Biochemist: The target is an Lrp/AsnC family transcriptional regulator from Phenylobacterium aquaticum, possibly just one domain of it: MDETVEIRKIARLTAEYMISMVGLLTQSTGMDPTDILILNAVAAANVAHLLEDPEKVGVYWSKGMTIPFEARRPITSLAISESLGLPRETCRRRIKGLVAAGLLERMPGGLMAVQERADPVLMATTYAANAQLFRKLVRKLRKHGVEV

The starting minibinder is: SDKEYEQLQKSFKQIFNIRKNLALSPGSKEALEAVAKAQKDLKKAKTAKEKVKVFKKFLSDMYDALSK

A model of the two together, with the target as the first chain:
């Protein structure tokens, strides 16, 4: 397959996945799509350093635990704005609302995502729906001739 | 084109962030390993072609992990 055609197929089908995932979260929570992206980016940044040592994460899982807050690292709002390509003012306004909603916490060094403690129904819904939508994405890519 | 690649990188970053969050909750070891490998490989990837290759491998590995 031509490389340009392959990239276009991957881009289109991943966009469909993202729209479906954001739509699911919007319907279940009422959250604005931009707020969903910010929350996800903060949560991912808080734990990125732990993925360099997956054996340590596996220890928590063997005990049936989520990663303790003390093991996570806060992230600045500026870093999130740069990561998402959002204007700083837009990002700051959205973060203020997410803090007020109890989905983010401010602390020394920046922001911490707390959605799994504040809204466990949201987390359970996200796990199940994402697995289904992700498998569907890969099956569609295969149907369109993308080797994955 | 460079624009189509840039849009793909944005989508990949968002998908990858979602899977990072989900992999750190109690769940599949294989899903965690897929995310950890992709993060490491992205740090080494320098070109668009290399990053697309990492993304395709991540999609395959995560699919296998989520199909168990």
């Amino acid at each position: 397959m031509d490389e340009t055609v392959e990239i276009r197929k991957i881009a289109r089908l991943t966009a469909e996945y993202m729209i479906s995932m954001v739509g699911l979260l919007t319907q279940s929570t009422g959250m604005d799509p931009t707020d969903i992206l910010i929350l996800n980016a903060v949560a991912a940044a808080n734990v990125a350093h732990l993925l360099e040592d997956p054996e340590k994460v596996g220890v928590y899982w063997s005990k049936g635990m989520t990663i303790p807050f003390e093991a996570r690292r806060p992230i600045t709002s500026l870093a999130i704005s740069e990561s998402l390509g959002l204007p700083r003012e837009t990002c700051r306004r959205r973060i203020k609302g997410l803090v007020a909603a109890g989905l983010l916490e401010r602390m020394p060094g920046g922001l911490m995502a707390v959605q799994e403690r504040a809204d466990p129904v949201l987390m359970a819904t996200t796990y199940a729906a994402n697995a289904q939508l992700f498998r569907k994405l890969v099956r569609k890519l295969r149907k369109h001739g993308v080797e994955v | 084109s460079d624009k189509e690649y840039e849009q793909l990188q944005k989508s990949f970053k968002q998908i990858f962030n979602i899977r990072k969050n989900l992999a750190l909750s109690p769940g599949s070891k294989e899903a965690l390993e897929a995310v950890a490998k992709a993060q490491k490989d992205l740090k080494k990837a320098k070109t668009a072609k290399e990053k697309v290759k990492v993304f395709k491998k991540f999609l395959s590995d995560m699919y296998d992990a989520l199909s168990k």

Structural biologist: Every structure and binding outcome here is computed rather than measured.

Biochemist: The binder's F58, in helix 3, rests against target F134. What's the predicted verdict on F58->L?

Structural biologist: Highly detrimental. No reliable complex emerges, so new contacts can't be read. Leucine is still hydrophobic, but probably can't replace the broad aromatic contact.

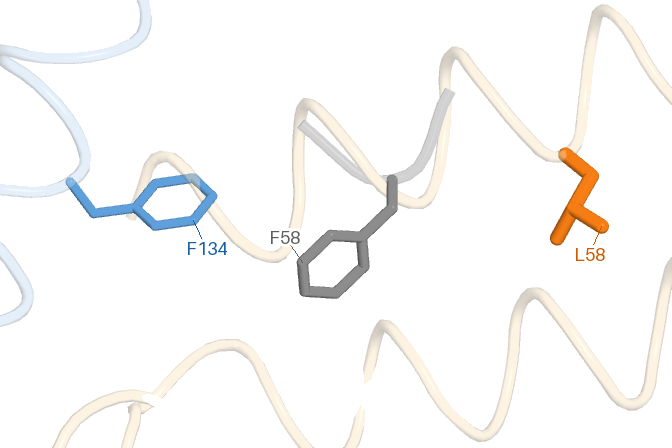
F58->L overlaid on the baseline pose near target F134, with the old side chain gray, the new one orange and target residues blue. Each close-up shows one of several predicted models, with close polar atoms joined by dashes; only those that persist from model to model count as bonds in the text.

Biochemist: Loop residue P26 touches target M65 and T66. In helix 3, L66 meets target A131, F134 and R135, and its backbone hydrogen-bonds to R135. What does P26->L + L66->E do to predicted strength?

Structural biologist: Weakens it greatly, leaving the pose uncertain. A looser loop or a charge against nonpolar surface could be responsible.

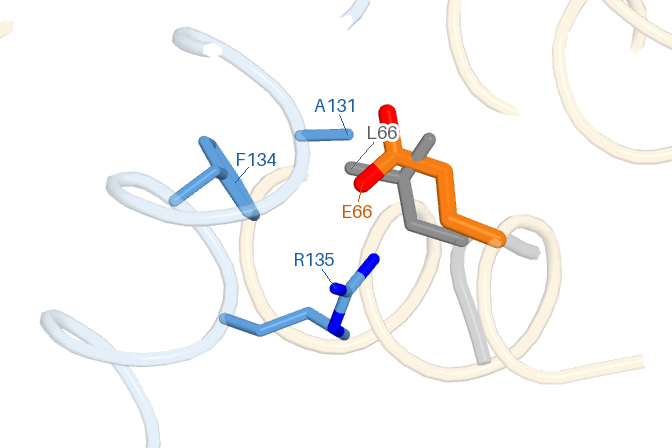
L66->E overlaid near target A131, F134 and R135.

Biochemist: Is predicted binding better after P26->T alone, at that contact with target M65 and T66?

Structural biologist: No, far worse, with no dependable placement. Proline restricts the backbone, so it may hold the loop in a shape that fits the target.

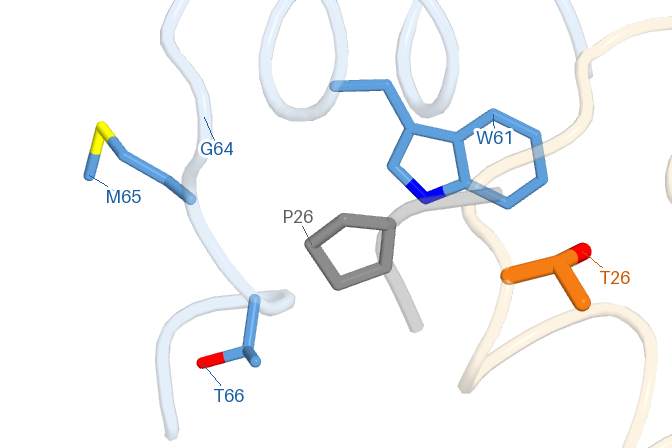
P26->T overlaid near target W61, M65 and T66.

Biochemist: A23, in helix 1, only grazes target W61. Estimate whether A23->G improves, impairs or maintains binding.

Structural biologist: Likely impairs it severely; the binder has no clear position. So faint a contact doesn't explain that. Glycine may destabilize the end of the helix.

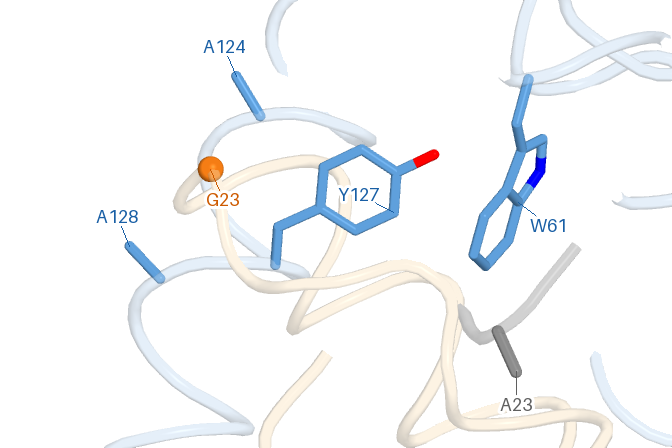
A23->G overlaid near target W61 and Y127.

Biochemist: The binder's I18, in helix 1, nestles against target M18, M21 and N40. K43, in helix 2, forms a salt bridge with target E52. Predicted verdict on I18->T + K43->G?

Structural biologist: Strongly detrimental, without a trustworthy complex. Threonine offers less nonpolar surface and glycine can't form the salt bridge, but I can't apportion the blame.

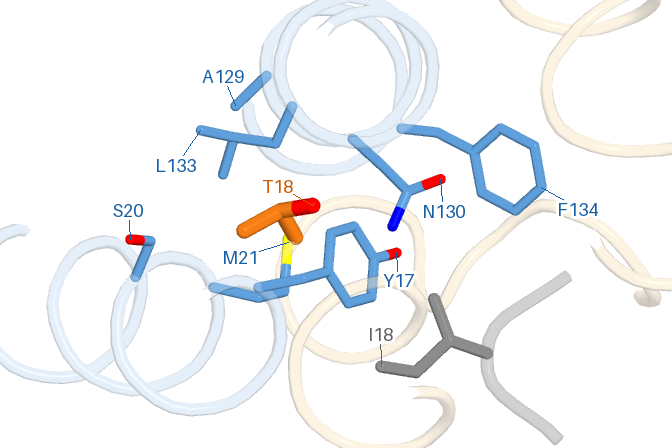
I18->T overlaid near target Y17, M21 and F134.

Biochemist: Q39, in helix 2, touches target A48 and L51 and hydrogen-bonds to the A48 backbone. K56, in helix 3, pairs with target E6 and contacts I10 and V148. What should Q39->E + K56->E do to the complex's strength?

Structural biologist: Weaken it drastically in the prediction, which finds no settled pose. Glutamate can't donate a hydrogen bond as glutamine does, and at 56 it would repel target E6. Either could matter.

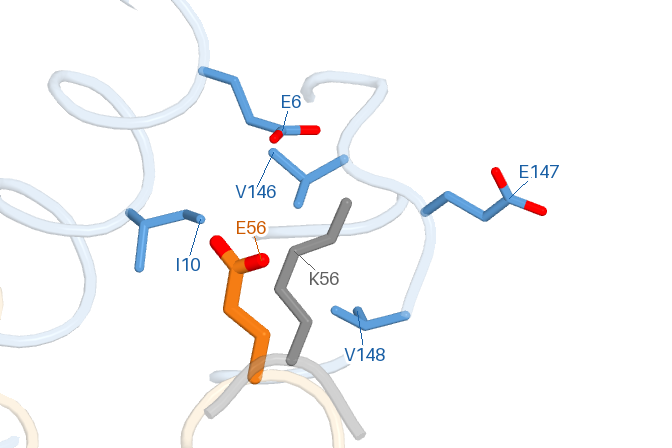
K56->E overlaid near target E6, I10 and V148.

Biochemist: Back to binder I18, beside target M18 and M21. Is modelled binding better after I18->Q?

Structural biologist: No, much worse, and the arrangement is unreliable. This mutation stands alone, which suggests that a polar amide suits those methionines poorly.

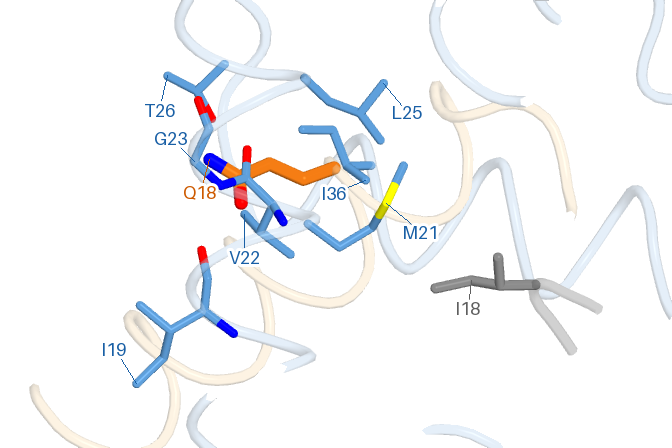
I18->Q overlaid near target M21, V22 and I36.

Biochemist: The backbone of loop residue S25 hydrogen-bonds to target W61. Y63, in helix 3, lies across target R135, V138, R139 and R142. Your estimate for S25->G + Y63->M?

Structural biologist: Likely impairs binding badly, with no convincing fit. Glycine may loosen the loop, and methionine lacks a flat ring to lay against the arginines. Their effects aren't separable.

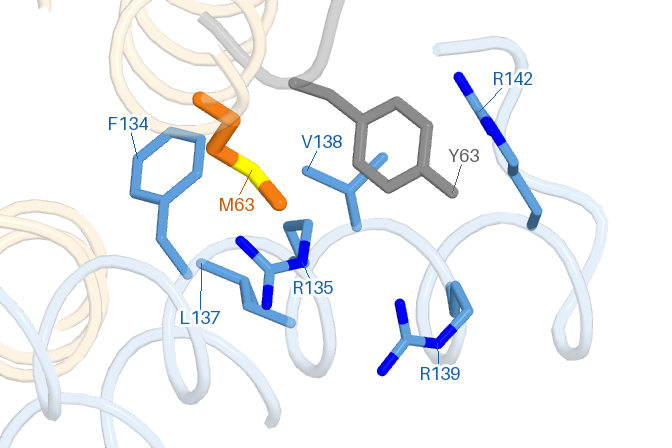
Y63->M overlaid near target R135, V138, R139 and R142.

Biochemist: Q14, in helix 1, leans on target M18. Predicted verdict on Q14->E?

Structural biologist: Very detrimental; the pose becomes doubtful. The shape hardly changes, so the likely cost is a negative charge partly buried beside methionine.

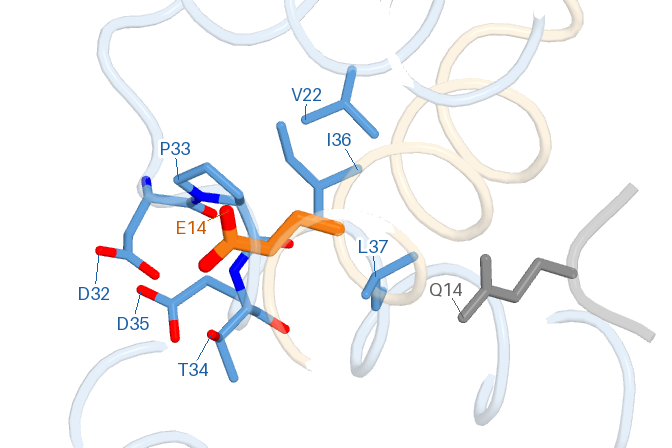
Q14->E overlaid near target D32, D35 and L37.

Biochemist: In helix 1, R19 hydrogen-bonds to target N130 and touches F134, while K20 lies along target A44 and L51. What does R19->E + K20->R do to predicted strength?

Structural biologist: Nothing notable, so the baseline stays. E19 keeps those contacts and adds a hydrogen bond to target Y17. R20 also reaches target V47 and A48 and bonds to the A44 backbone. But binder L8 loses target A11, and binder I15 loses target F134, so gains and losses may cancel.

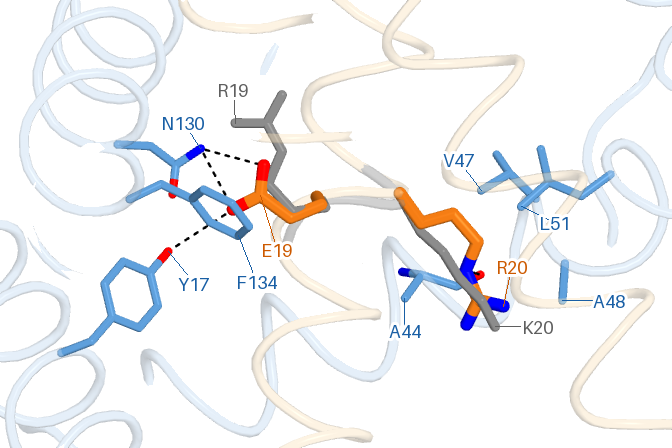
R19->E + K20->R near target Y17, A44, L51, N130 and F134.

Biochemist: L22, in helix 1, sits against target Y127 and N130, and P26 against target M65 and T66. Is predicted binding better after L22->F + P26->T?

Structural biologist: No, far worse, with no credible complex. P26->T does that by itself, so we learn little about phenylalanine at 22.

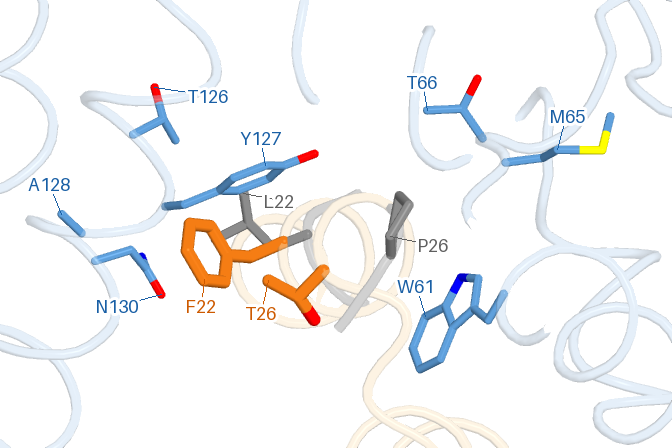
L22->F + P26->T overlaid near target M65, T66, Y127 and N130.

Biochemist: Take binder I18, by the target's methionines, and S25, bonded to target W61. How do you expect I18->H + S25->F to affect binding?

Structural biologist: It likely impairs it greatly, leaving the placement unresolved. Histidine brings polarity to a largely nonpolar site, and phenylalanine might crowd the loop.

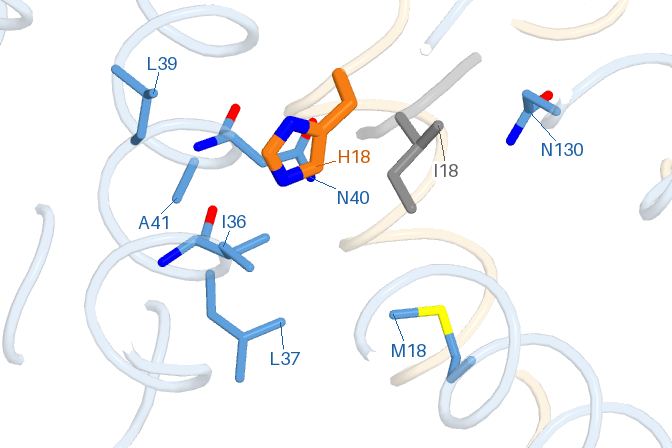
I18->H overlaid near target M18, L37 and N40.

Biochemist: With those same starting contacts, what's the predicted verdict on I18->H + S25->L?

Structural biologist: Heavily detrimental too, again without a firm pose. The shared histidine is a suspect, since every replacement at 18 is more polar than isoleucine. Still, neither design isolates it.

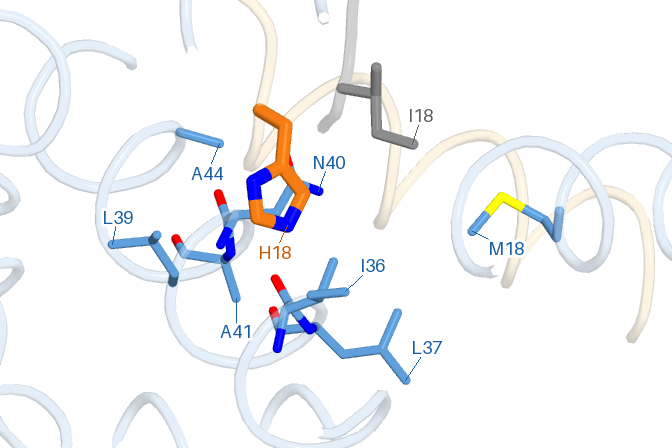
I18->H overlaid near target M18, N40 and A44.

Biochemist: R19 bonds to target N130 and touches F134. What does R19->Q do to the modelled complex?

Structural biologist: Strengthens it, and this becomes the baseline. Q19 keeps both contacts and adds a hydrogen bond to target Y17, although binder K13 loses its bond to the target S83 backbone. E19 also reaches Y17 without a net gain, so that bond may not be the whole explanation. A neutral amide may suit these aromatic surroundings better than a charge, though K20->R clouds the comparison.

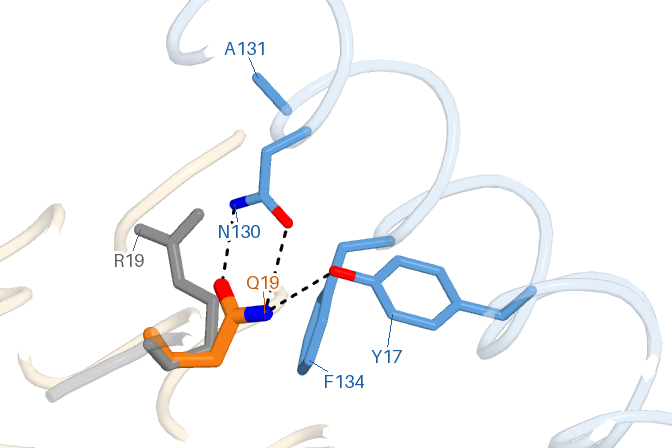
R19->Q near target Y17, N130 and F134.

Biochemist: S60, in helix 3, hydrogen-bonds to the backbone of target V148. Is predicted binding better after S60->V?

Structural biologist: Not better; about the same, so serine stays. Valine trades the bond for nonpolar contact with V148, while binder L59 shifts from target V148 to V138. It looks like an even exchange.

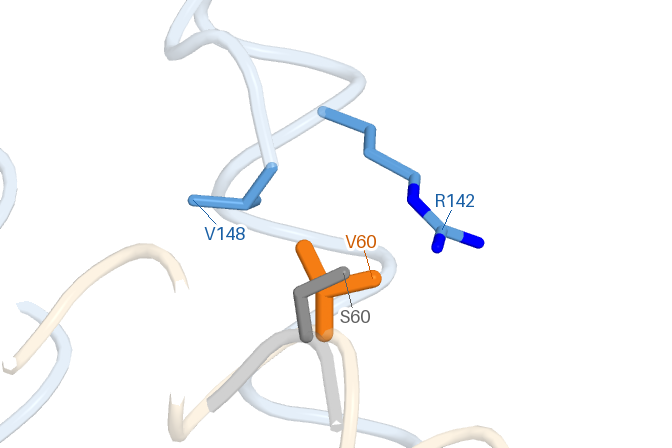
S60->V near target R142 and V148.

Biochemist: K56 forms a salt bridge with target E6 and touches I10 and V148. Estimate the effect of K56->R.

Structural biologist: Likely impairs binding, so lysine stays. Arginine keeps E6 and V148 and bonds to the target E147 backbone, but loses I10. Binder Y5 and L8 lose contacts with target I7, I10 and A11, and binder E4 ends up near the target's acidic D2 and E3. The bulkier group may shift the binder along that target helix.

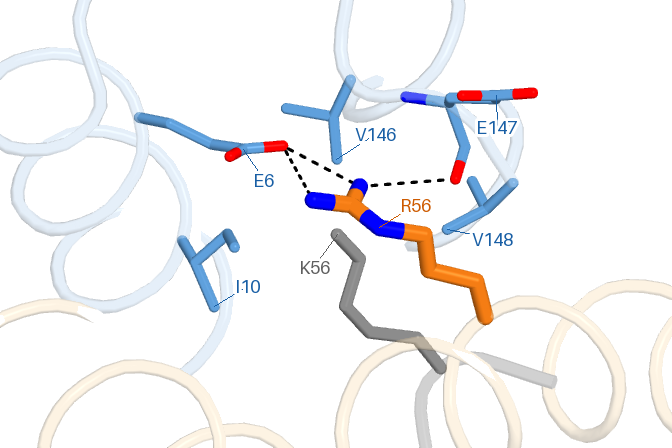
K56->R near target E6, I10, E147 and V148.

Biochemist: In helix 1, binder N17 touches target A44, and L24 meets target V47, L51 and V57. Predicted verdict on N17->D + L24->I?

Structural biologist: Beneficial, and both join the baseline. D17 still touches A44, while I24 keeps V47 and L51 and swaps V57 for I67. Elsewhere, binder K20 gains target V47, and binder V52 and F55 gain target I7 and T14. The fit may be snugger overall, but neither mutation can take sole credit.

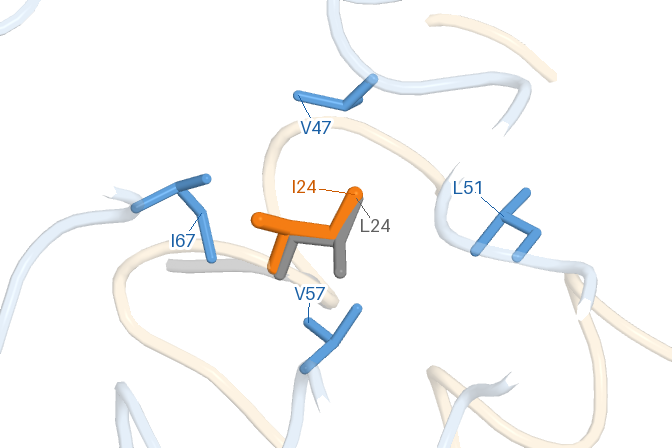
L24->I near target V47, L51, V57 and I67.

Biochemist: Which design is best overall?

Structural biologist: That one, carrying N17->D + R19->Q + L24->I. It has a confidently modelled interface and is predicted to bind far better than the start: SDKEYEQLQKSFKQIFDIQKNLAISPGSKEALEAVAKAQKDLKKAKTAKEKVKVFKKFLSDMYDALSK

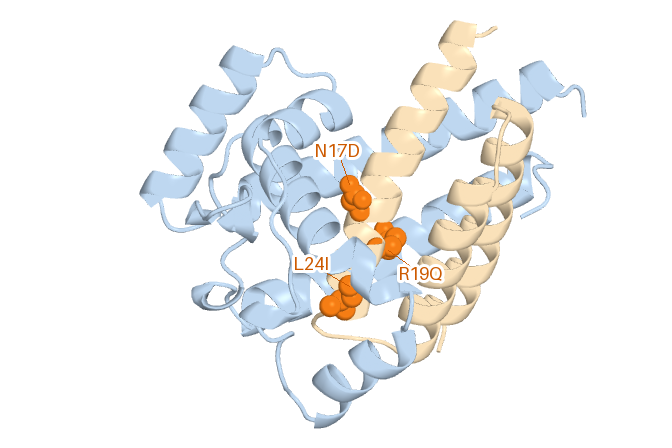
The whole final complex, with the target pale blue, the binder pale orange and side chains that differ from the start as orange spheres.

Biochemist: So what does this target want?

Structural biologist: The predictions favor broad hydrophobic contact, with a few well-placed polar groups. Target F134 is a hub for binder I15, F58, L59, M62 and L66, and position 58 prefers phenylalanine to leucine. Beside target M18, they favor isoleucine at binder 18 and neutral glutamine at 14. Glutamine at 19 bridges target Y17 and N130, and lysine at 56 pairs with target E6 while touching I10. Alanine at 23 and proline at 26 appear to support the local shape.

Aspartate at 17 and isoleucine at 24 are favored as a pair. Binder Q39, K43 and Y63 seem worth keeping, though none is changed alone, and position 60 accepts serine or valine. The predictions argue against polar replacements at 18, glutamate at 14, glycine at 23, losing the loop's proline, and arginine at 56.